Shaping an antibody against a Flavobacterium helix-turn-helix protein

The site posed a problem of mixed chemistry: a helical surface on which isoleucine, leucine and methionine lay among glutamates and arginines. A binder had to cover the nonpolar side chains while accommodating charges of both signs. The target was a Cro/C1-type HTH DNA-binding domain-containing protein from Flavobacterium, and the binder was an antibody Fv. All structures and binding outcomes described here were computed, not measured.

Target sequence: MQSELDNIKETLTERIRILFMEQHNGNKLQFAKKVGCDEKTLRLVFDKNQGMTMNLFFKIAHALKVEPSELIKDLKIDFENDI

Starting design: VH: QVQLVQSGAEVRKPGASVKVSCKASGDIGRTGSISWVRQAPGQGLEWMGSIVPSFGSTAYAQKFQGRVTITADESTSTAYMELSSLRSEDTAIYYCARADPKSFAFDSWGKGTLVTVSS VL: DIQMTQSPSTLSASIGDRVTITCRASEGVENYLAWYQQKPGKAPKLLIYKASNLESGAPSRFSGSGSGTDFTLTISSLQPDDFATYYCQQGGFLPFTFGGGTKLEIK

The two are predicted to dock like this:
């Protein structure tokens, strides 16, 4: 169950990283300023698969100019497994 | 393991366009990003651009801006690269490759498509 | 654009030799550095990602080191299958850029 949750977080993070690269050319400092967080927070999310708060998630979606629903589209939870 | 299958070799005259396909195993929308990298005969590797198929977003190297168009069709699991206003210098092998979203290393490559531009 | 300078451009070595190839970025790319092996008529094959991580299926005699601007690929004991051209690539910034290549030849 924990590995399934880690896969969901990883997929969301991968979507965010790709859009970040295309819009900000790899400049984490610039992106962090637009999101309204510090660069260390982005590194923990991107490199350590650290979860993000709903508030941070919405700030990231806003900074990327993408609807939050599109970032989480088709992420599936297997309801037959415990977390 | 993403498998990438490219279309066959192409010959074109200067000024024409060429469109190369890259079919991904499984769902291309779940592969992250697909990039196009070319290699002229006896030369090194040159990144041309990429697409994120699930969002349709693209990035292009400035050298190719205005001449290259990268698209994807999720229903056929296929990405495309179209290069216009061809010149002899565009003779190269054109690879599609998957960029790993954690490292941006290219961990899967197509076999390449030779495009020859000659008069 | 970040320029990737590889050296040497050509390297002659014997089976069993320890081989070192270097790659220098014109600006810091953290650890977003990959190494590829390419044989004639074939697509490049990923060997090392994030500067020092061995790709699954790559031989353990390959290792990578470095961060920022200076990177090294090492082959601890050269085998016949290792004669190829090697490329570095930075993935820290767009456009992604490659080194000019190092052709490793049998002495």
């Amino acid at each position: 169950m924990q590995s399934e949750l880690d896969n969901i977080k990883e997929t969301l993070t991968e979507r965010i990283r790709i859009l970040f690269m295309e819009q900000h050319n790899g400049n984490k400092l610039q992106f962090a300023k637009k999101v309204g967080c510090d660069e260390k927070t982005l590194r923990l999310v991107f490199d350590k698969n650290q979860g993000m708060t709903m508030n941070l998630f919405f700030k990231i979606a806003h900074a990327l100019k993408v609807e939050p629903s599109e970032l989480i589209k088709d992420l599936k939870i297997d309801f037959e497994n415990d977390i | 393991q993403v498998q990438l299958v490219q279309s066959g070799a192409e010959v074109r005259k200067p000024g024409a366009s060429v469109k190369v396909s890259c079919k991904a195993s499984g769902d291309i929308g779940r592969t992250g990003s697909i990039s196009w990298v070319r290699q002229a005969p006896g030369q090194g590797l040159e990144w041309m651009g990429s697409i994120v198929p699930s969002f349709g977003s693209t990035a292009y190297a400035q050298k190719f801006q205005g001449r290259v168009t990268i698209t994807a069709d999720e229903s056929t699991s296929t990405a495309y690269m179209e290069l216009s206003s061809l010149r002899s210098e565009d003779t190269a092998i054109y690879y599609c490759a998957r960029a790993d979203p954690k490292s941006f290393a290219f961990d899967s490559w197509g076999k390449g498509t030779l495009v020859t531009v000659s008069s | 654009d970040i320029q990737m300078t590889q050296s040497p451009s050509t390297l002659s070595a014997s089976i069993g030799d320890r081989v070192t190839i270097t790659c220098r970025a014109s600006e810091g790319v953290e650890n977003y550095l990959a190494w590829y092996q390419q044989k004639p008529g074939k697509a490049p094959k990923l060997l090392i990602y994030k500067a020092s991580n061995l790709e699954s299926g790559a031989p353990s005699r390959f290792s990578g080191s470095g961060s920022g601007t200076d990177f090294t690929l090492t082959i601890s004991s050269l085998q016949p299958d290792d004669f190829a051209t090697y490329y570095c690539q930075q993935g820290g910034f767009l456009p992604f850029t490659f080194g000019g290549g190092t052709k490793l030849e049998i002495k």

Residues are numbered sequentially along each chain. At the outset, heavy-chain Ser33, Val52 and Pro101 lay against target Ile18, and heavy-chain Phe104 and light-chain Leu94 and Phe96 surrounded target Met21. Each trial was compared with the parent sequence, meaning the best design up to that point.

In the first trial, heavy-chain S50R/K102Y with light-chain Y32E was set against the parent sequence, and its predicted binding was inferior. Heavy-chain Lys102 had formed a salt bridge with target Glu10, which tyrosine cannot do, and light-chain Tyr32 had hydrogen-bonded to target Lys28. Either loss could have mattered, but the variant could not be placed reliably on the target.

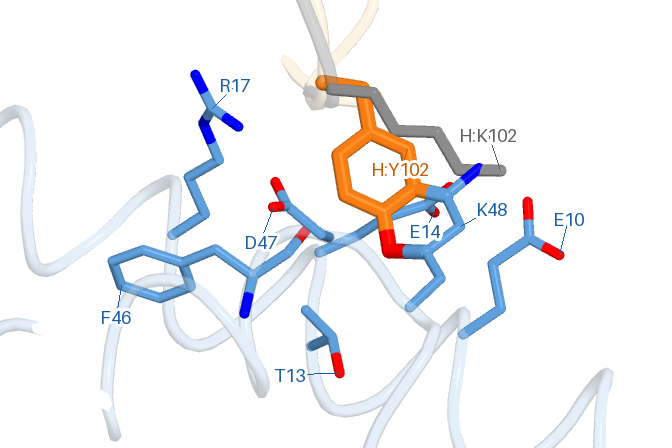
Heavy-chain K102Y near target Glu10, Glu14 and Arg17, with the old side chain gray, the new one orange and target residues blue. Each close-up shows one of several predicted models, with close polar atoms joined by dashes; the text follows the consensus of the predictions, so the two can differ.

The heavy-chain S33A/P101Y change decreased predicted affinity. Both original residues had rested on target Ile18, and Pro101 also met target Glu14 and hydrogen-bonded through its backbone to target Arg17. No dependable structure emerged, though a bulky, less constrained residue might have disturbed the CDR-H3 loop.

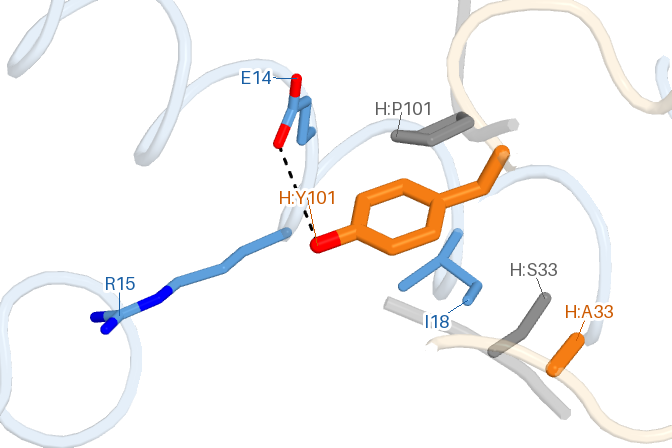
Heavy-chain S33A/P101Y beside target Glu14, Arg15 and Ile18.

Heavy-chain S50G/K102R/S103G lowered the computed affinity and left the binding geometry uncertain. The serines had only grazed target Glu22 and Arg17, respectively. Arginine preserved the charge that had paired with target Glu10, so charge alone was apparently insufficient, perhaps because the glycines loosened the loops.

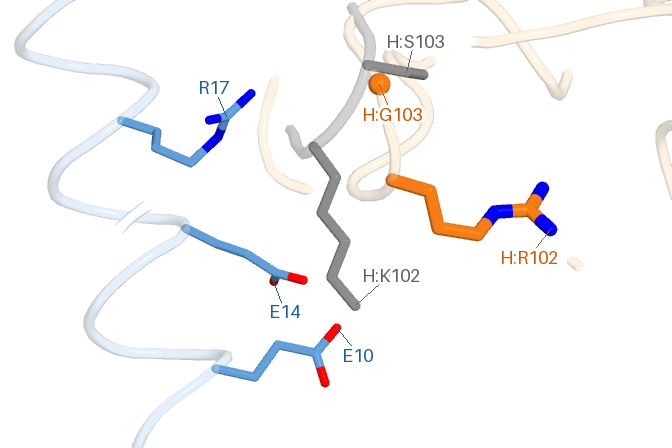
Heavy-chain K102R/S103G, laid onto the parent's pose, near target Glu10, Glu14 and Arg17.

The light-chain G92A/F93S variant proved superior in predicted binding and became the parent sequence. Ala92 brushed target Met21, Asn25 and Gly26, as glycine had. Ser93 gave up the phenylalanine's packing on target Gly26, and heavy-chain Arg30 came close to the like-charged target Arg15. These contacts did not explain the gain, although a small polar residue may have suited this polar target loop.

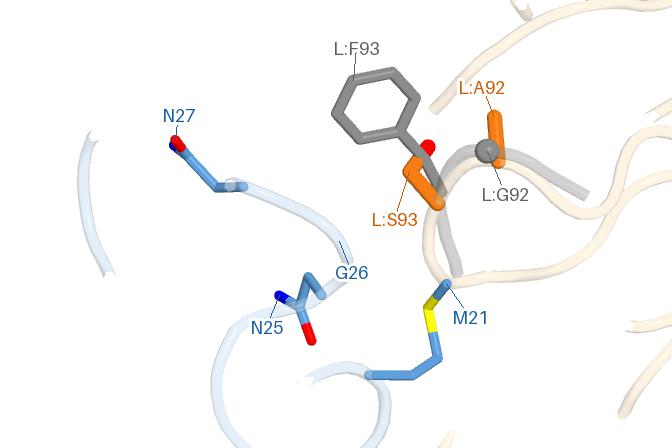
Light-chain G92A/F93S beside target Met21, Asn25, Gly26 and Asn27.

Combining heavy-chain T31S with light-chain L94K decreased the modelled affinity. Ser31 newly skimmed target Glu14 and Ile18. Lys94 gained a salt bridge to target Glu22 and a backbone hydrogen bond to target Asn25, but lost the leucine's packing on Met21 and Asn25. Heavy-chain Phe55 also left target Leu71, so the polar gains may not have repaid the lost packing.

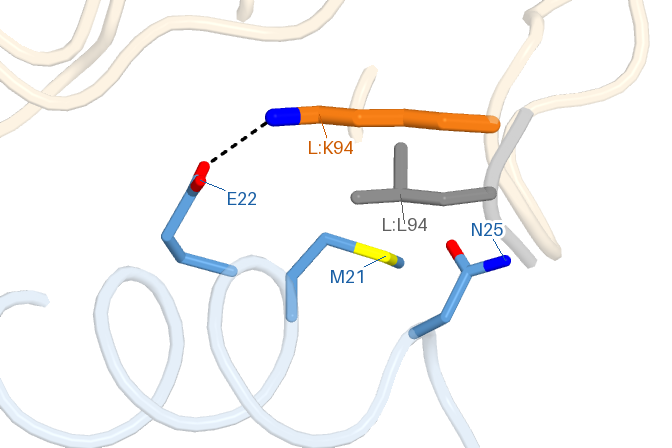
Light-chain L94K with target Met21, Glu22 and Asn25.

Heavy-chain S33A/F55L/A59D lowered predicted affinity sharply, and no credible complex was obtained. Phe55 had covered target Leu19, Val66, Glu70 and Leu71, a largely nonpolar patch that leucine would probably fill less well. Asp59 would also have put negative charge near target Glu22. These possible costs could not be separated.

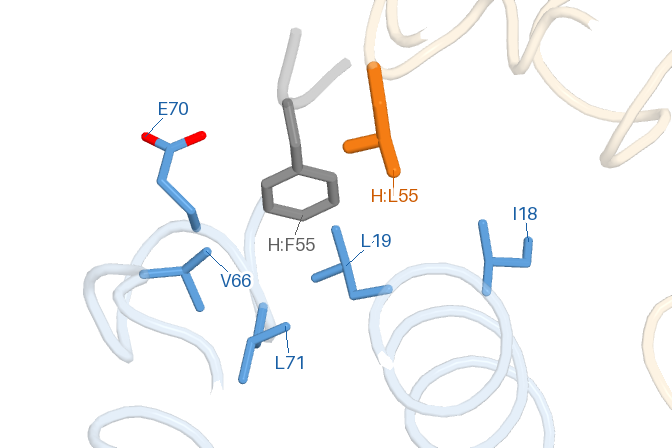
Heavy-chain F55L facing target Ile18, Leu19, Val66, Glu70 and Leu71.

Light-chain L94K alone gave predicted binding inferior to that of the parent sequence. The lysine again bonded to target Glu22 and Asn25, and this time kept its packing on Met21. Packing on Asn25 was still lost, as was the contact of heavy-chain Phe55 with target Leu71. A new salt bridge was thus not enough in this background.

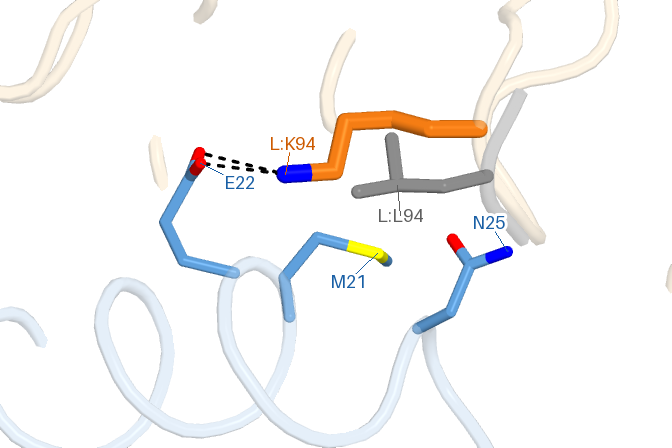
Light-chain L94K beside target Met21, Glu22 and Asn25.

The heavy-chain S33Q/I51W/F55M change greatly decreased the expected affinity. Ser33 and Ile51 had made only glancing contact with the target, and both became larger while Phe55 lost its ring. Crowding and poorer coverage around target Leu19 were plausible causes, but the pose was too uncertain to confirm either.

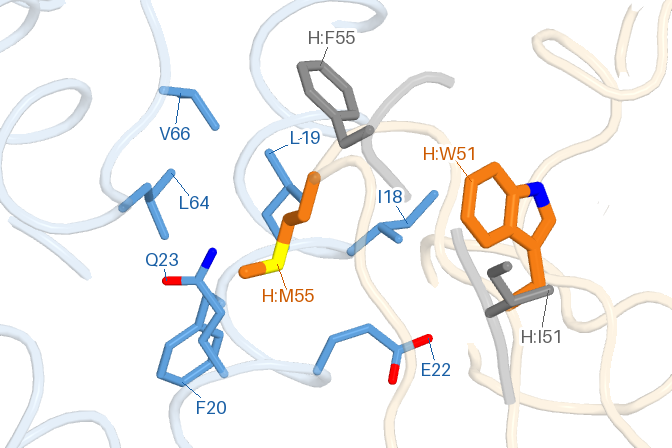
Heavy-chain I51W/F55M, laid onto the parent's pose, near target Ile18, Leu19, Glu22 and Val66.

Heavy-chain T31S with light-chain F96W lowered the computed affinity steeply and yielded no trustworthy structure. Thr31 had lacked a steady contact, whereas Phe96 had lain against target Met21. Aromatic rings generally suit methionine, but the larger indole may have fitted poorly among its existing neighbors.

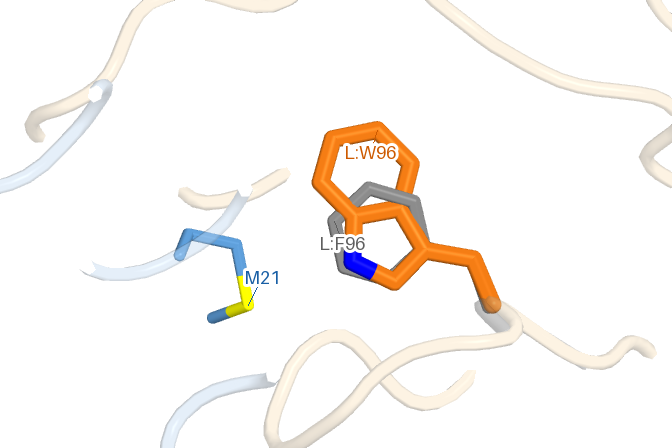
Light-chain F96W, laid onto the parent's pose, beside target Met21.

The heavy-chain I28T/T31S variant was inferior in modelled binding, and its placement was unresolved. Neither original CDR-H1 residue had touched the target consistently, so the contacts offered no explanation.

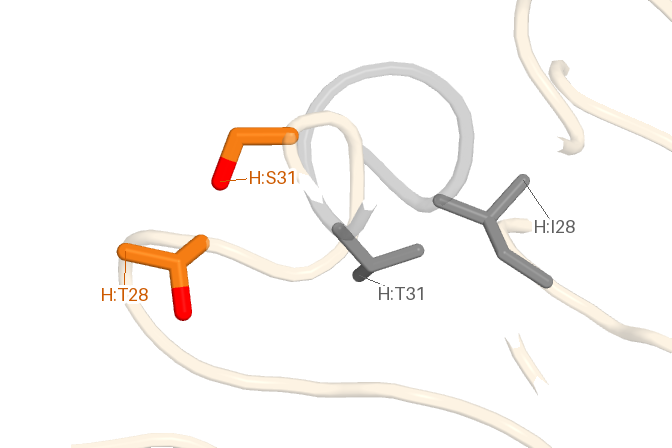
Heavy-chain I28T/T31S, laid onto the parent's pose, with no target residue close enough to draw.

Together, heavy-chain T31S and light-chain L94K/F96W increased predicted affinity, and all three were carried forward. Ser31 now packed on target Glu14 and Arg15. Lys94 retained packing on both target Met21 and Asn25 while adding the Glu22 salt bridge and a backbone-to-backbone hydrogen bond with Asn25, and Trp96 lay on Met21. Heavy-chain Arg30 also settled against target Arg15 and engaged target Glu70 through a salt bridge and a hydrogen bond to its backbone.

Each of these swaps had earlier appeared in a losing variant. The combination differed from T31S/L94K only by the tryptophan, and from T31S/F96W only by the lysine. The two light-chain swaps therefore seemed to depend on each other, perhaps by reshaping the fit around target Met21.

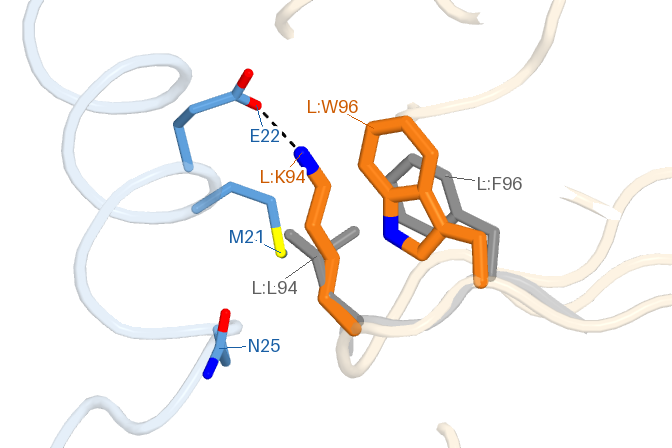
Light-chain L94K/F96W around target Met21, Glu22 and Asn25.

Heavy-chain S33V with light-chain Y32W/W96S lowered predicted affinity markedly, leaving no well-defined complex. Heavy-chain Ser33 had packed on target Ile18, and light-chain Tyr32 had by now been hydrogen-bonding to target Arg17. The swaps removed that tyrosine's hydroxyl and the ring covering target Met21, either of which could have been costly.

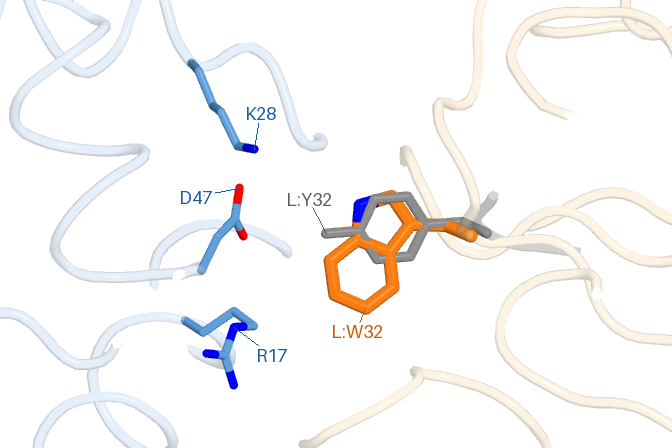
Light-chain Y32W near target Arg17, Lys28 and Asp47.

Heavy-chain G32S showed superior computed binding and entered the parent sequence. Neither glycine nor serine made steady contact with the target. The benefit was presumably indirect, possibly because serine restricted the backbone between the contacting heavy-chain Ser31 and Ser33.

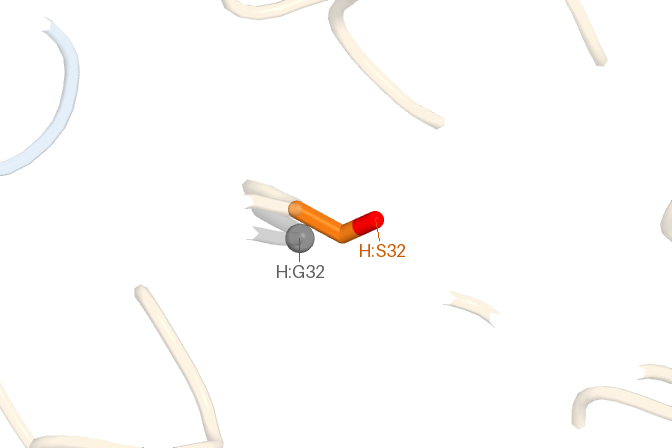
Heavy-chain G32S, with no target residue near enough to be shown.

Heavy-chain S57N/F104L with light-chain E30I strongly decreased the modelled affinity. Ser57 had packed on target Glu22, and Phe104 had spanned target Arg17, Ile18 and Met21. Light-chain Glu30, although near target Asp47, had formed salt bridges with target Lys28 and Arg43. No reliable pose was found, but losing both a central ring and a peripheral charge offered a likely reason.

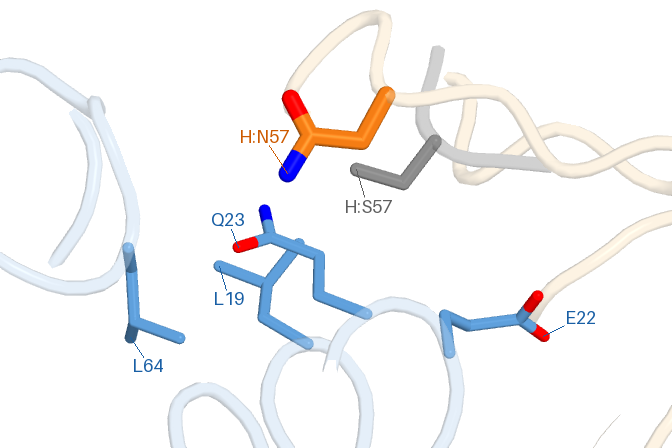
Heavy-chain S57N near target Leu19, Glu22, Gln23 and Leu64.

Heavy-chain P101F with light-chain K94T lowered the expected affinity substantially, and the complex could not be modelled with confidence. Phenylalanine may have crowded the space that proline had occupied against target Glu14 and Ile18. Threonine, short and neutral, could not reproduce the salt bridge to target Glu22.

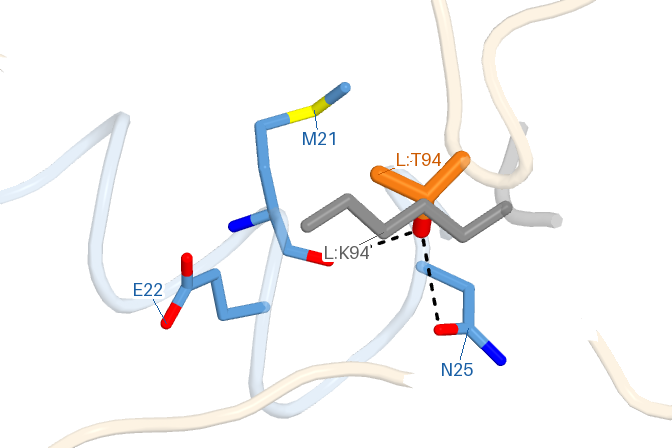
Light-chain K94T beside target Met21, Glu22 and Asn25.

The variant carrying heavy-chain P101F and light-chain G91M/K94Y was far inferior in predicted binding, again without a settled pose. It gave up the same proline and salt bridge, and added bulk where Gly91 had just reached target Met21. No single swap could be blamed.

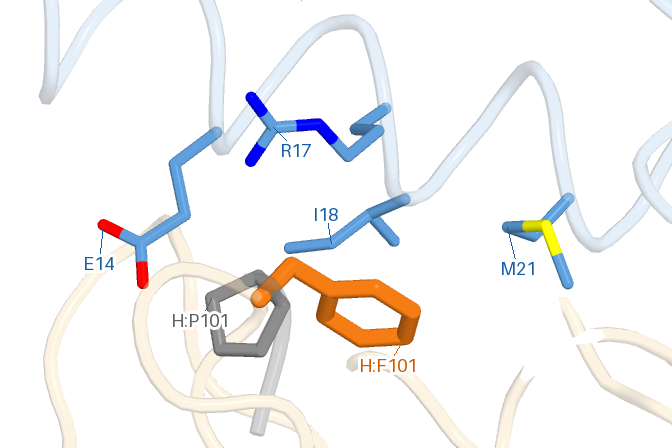
Heavy-chain P101F near target Glu14, Arg17, Ile18 and Met21.

The heavy-chain I28T/G29P change increased predicted affinity and was retained. Neither position contacted the target steadily before or after. Proline may have stiffened the loop just ahead of heavy-chain Arg30, but it was not tested alone, and I28T had previously lost alongside T31S in a different parent.

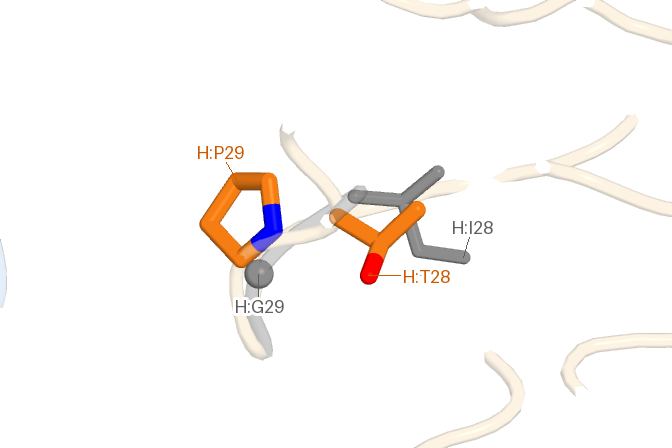
Heavy-chain I28T/G29P, with no target residue within drawing range.

This variant was the best overall, with a confidently modelled interface and far better predicted binding than the starting design. It carried heavy-chain I28T/G29P/T31S/G32S and light-chain G92A/F93S/L94K/F96W.

Final design: VH: QVQLVQSGAEVRKPGASVKVSCKASGDTPRSSSISWVRQAPGQGLEWMGSIVPSFGSTAYAQKFQGRVTITADESTSTAYMELSSLRSEDTAIYYCARADPKSFAFDSWGKGTLVTVSS VL: DIQMTQSPSTLSASIGDRVTITCRASEGVENYLAWYQQKPGKAPKLLIYKASNLESGAPSRFSGSGSGTDFTLTISSLQPDDFATYYCQQGASKPWTFGGGTKLEIK

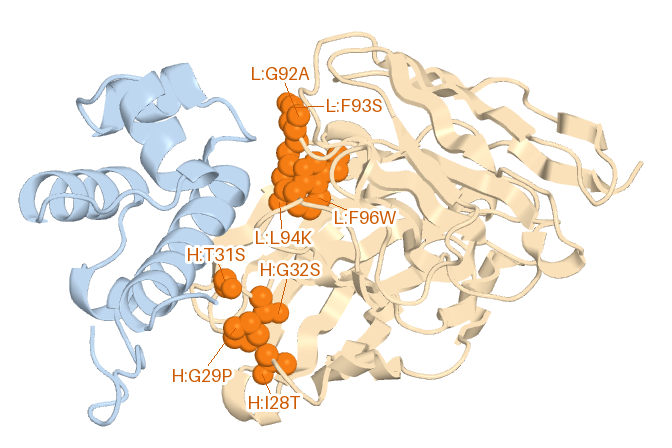
The final complex, with the target pale blue, the binder pale orange and side chains that differ from the start as orange spheres.

The predictions favored a nonpolar and aromatic center. Heavy-chain Phe104 and light-chain Trp96 covered target Met21, while heavy-chain Phe55 covered target Leu19, Val66 and Leu71. Target Ile18 was enclosed by Phe104 and the compact heavy-chain Ser33, Val52 and Pro101.

Around this center they favored complementary charges: heavy-chain Lys102 for target Glu10 and Glu14, heavy-chain Arg30 for target Glu70 despite nearby Arg15 and Lys73, and light-chain Glu30 for target Lys28 and Arg43. Light-chain Lys94 paired with target Glu22, but helped only in the company of light-chain Trp96 and heavy-chain Ser31. Small polar residues completed the interface, with heavy-chain Ser50 bonding to target Glu22 and light-chain Ser93 to the backbone of target Asn25.

The predictions disfavored variants that replaced heavy-chain Ser33, Pro101 or Lys102, removed the central rings, or abandoned established salt bridges, although those swaps always came in groups. They favored keeping these anchors, treating light-chain positions 94 and 96 together, and using less flexible residues in place of the CDR-H1 glycines, even where those made no steady contact with the target.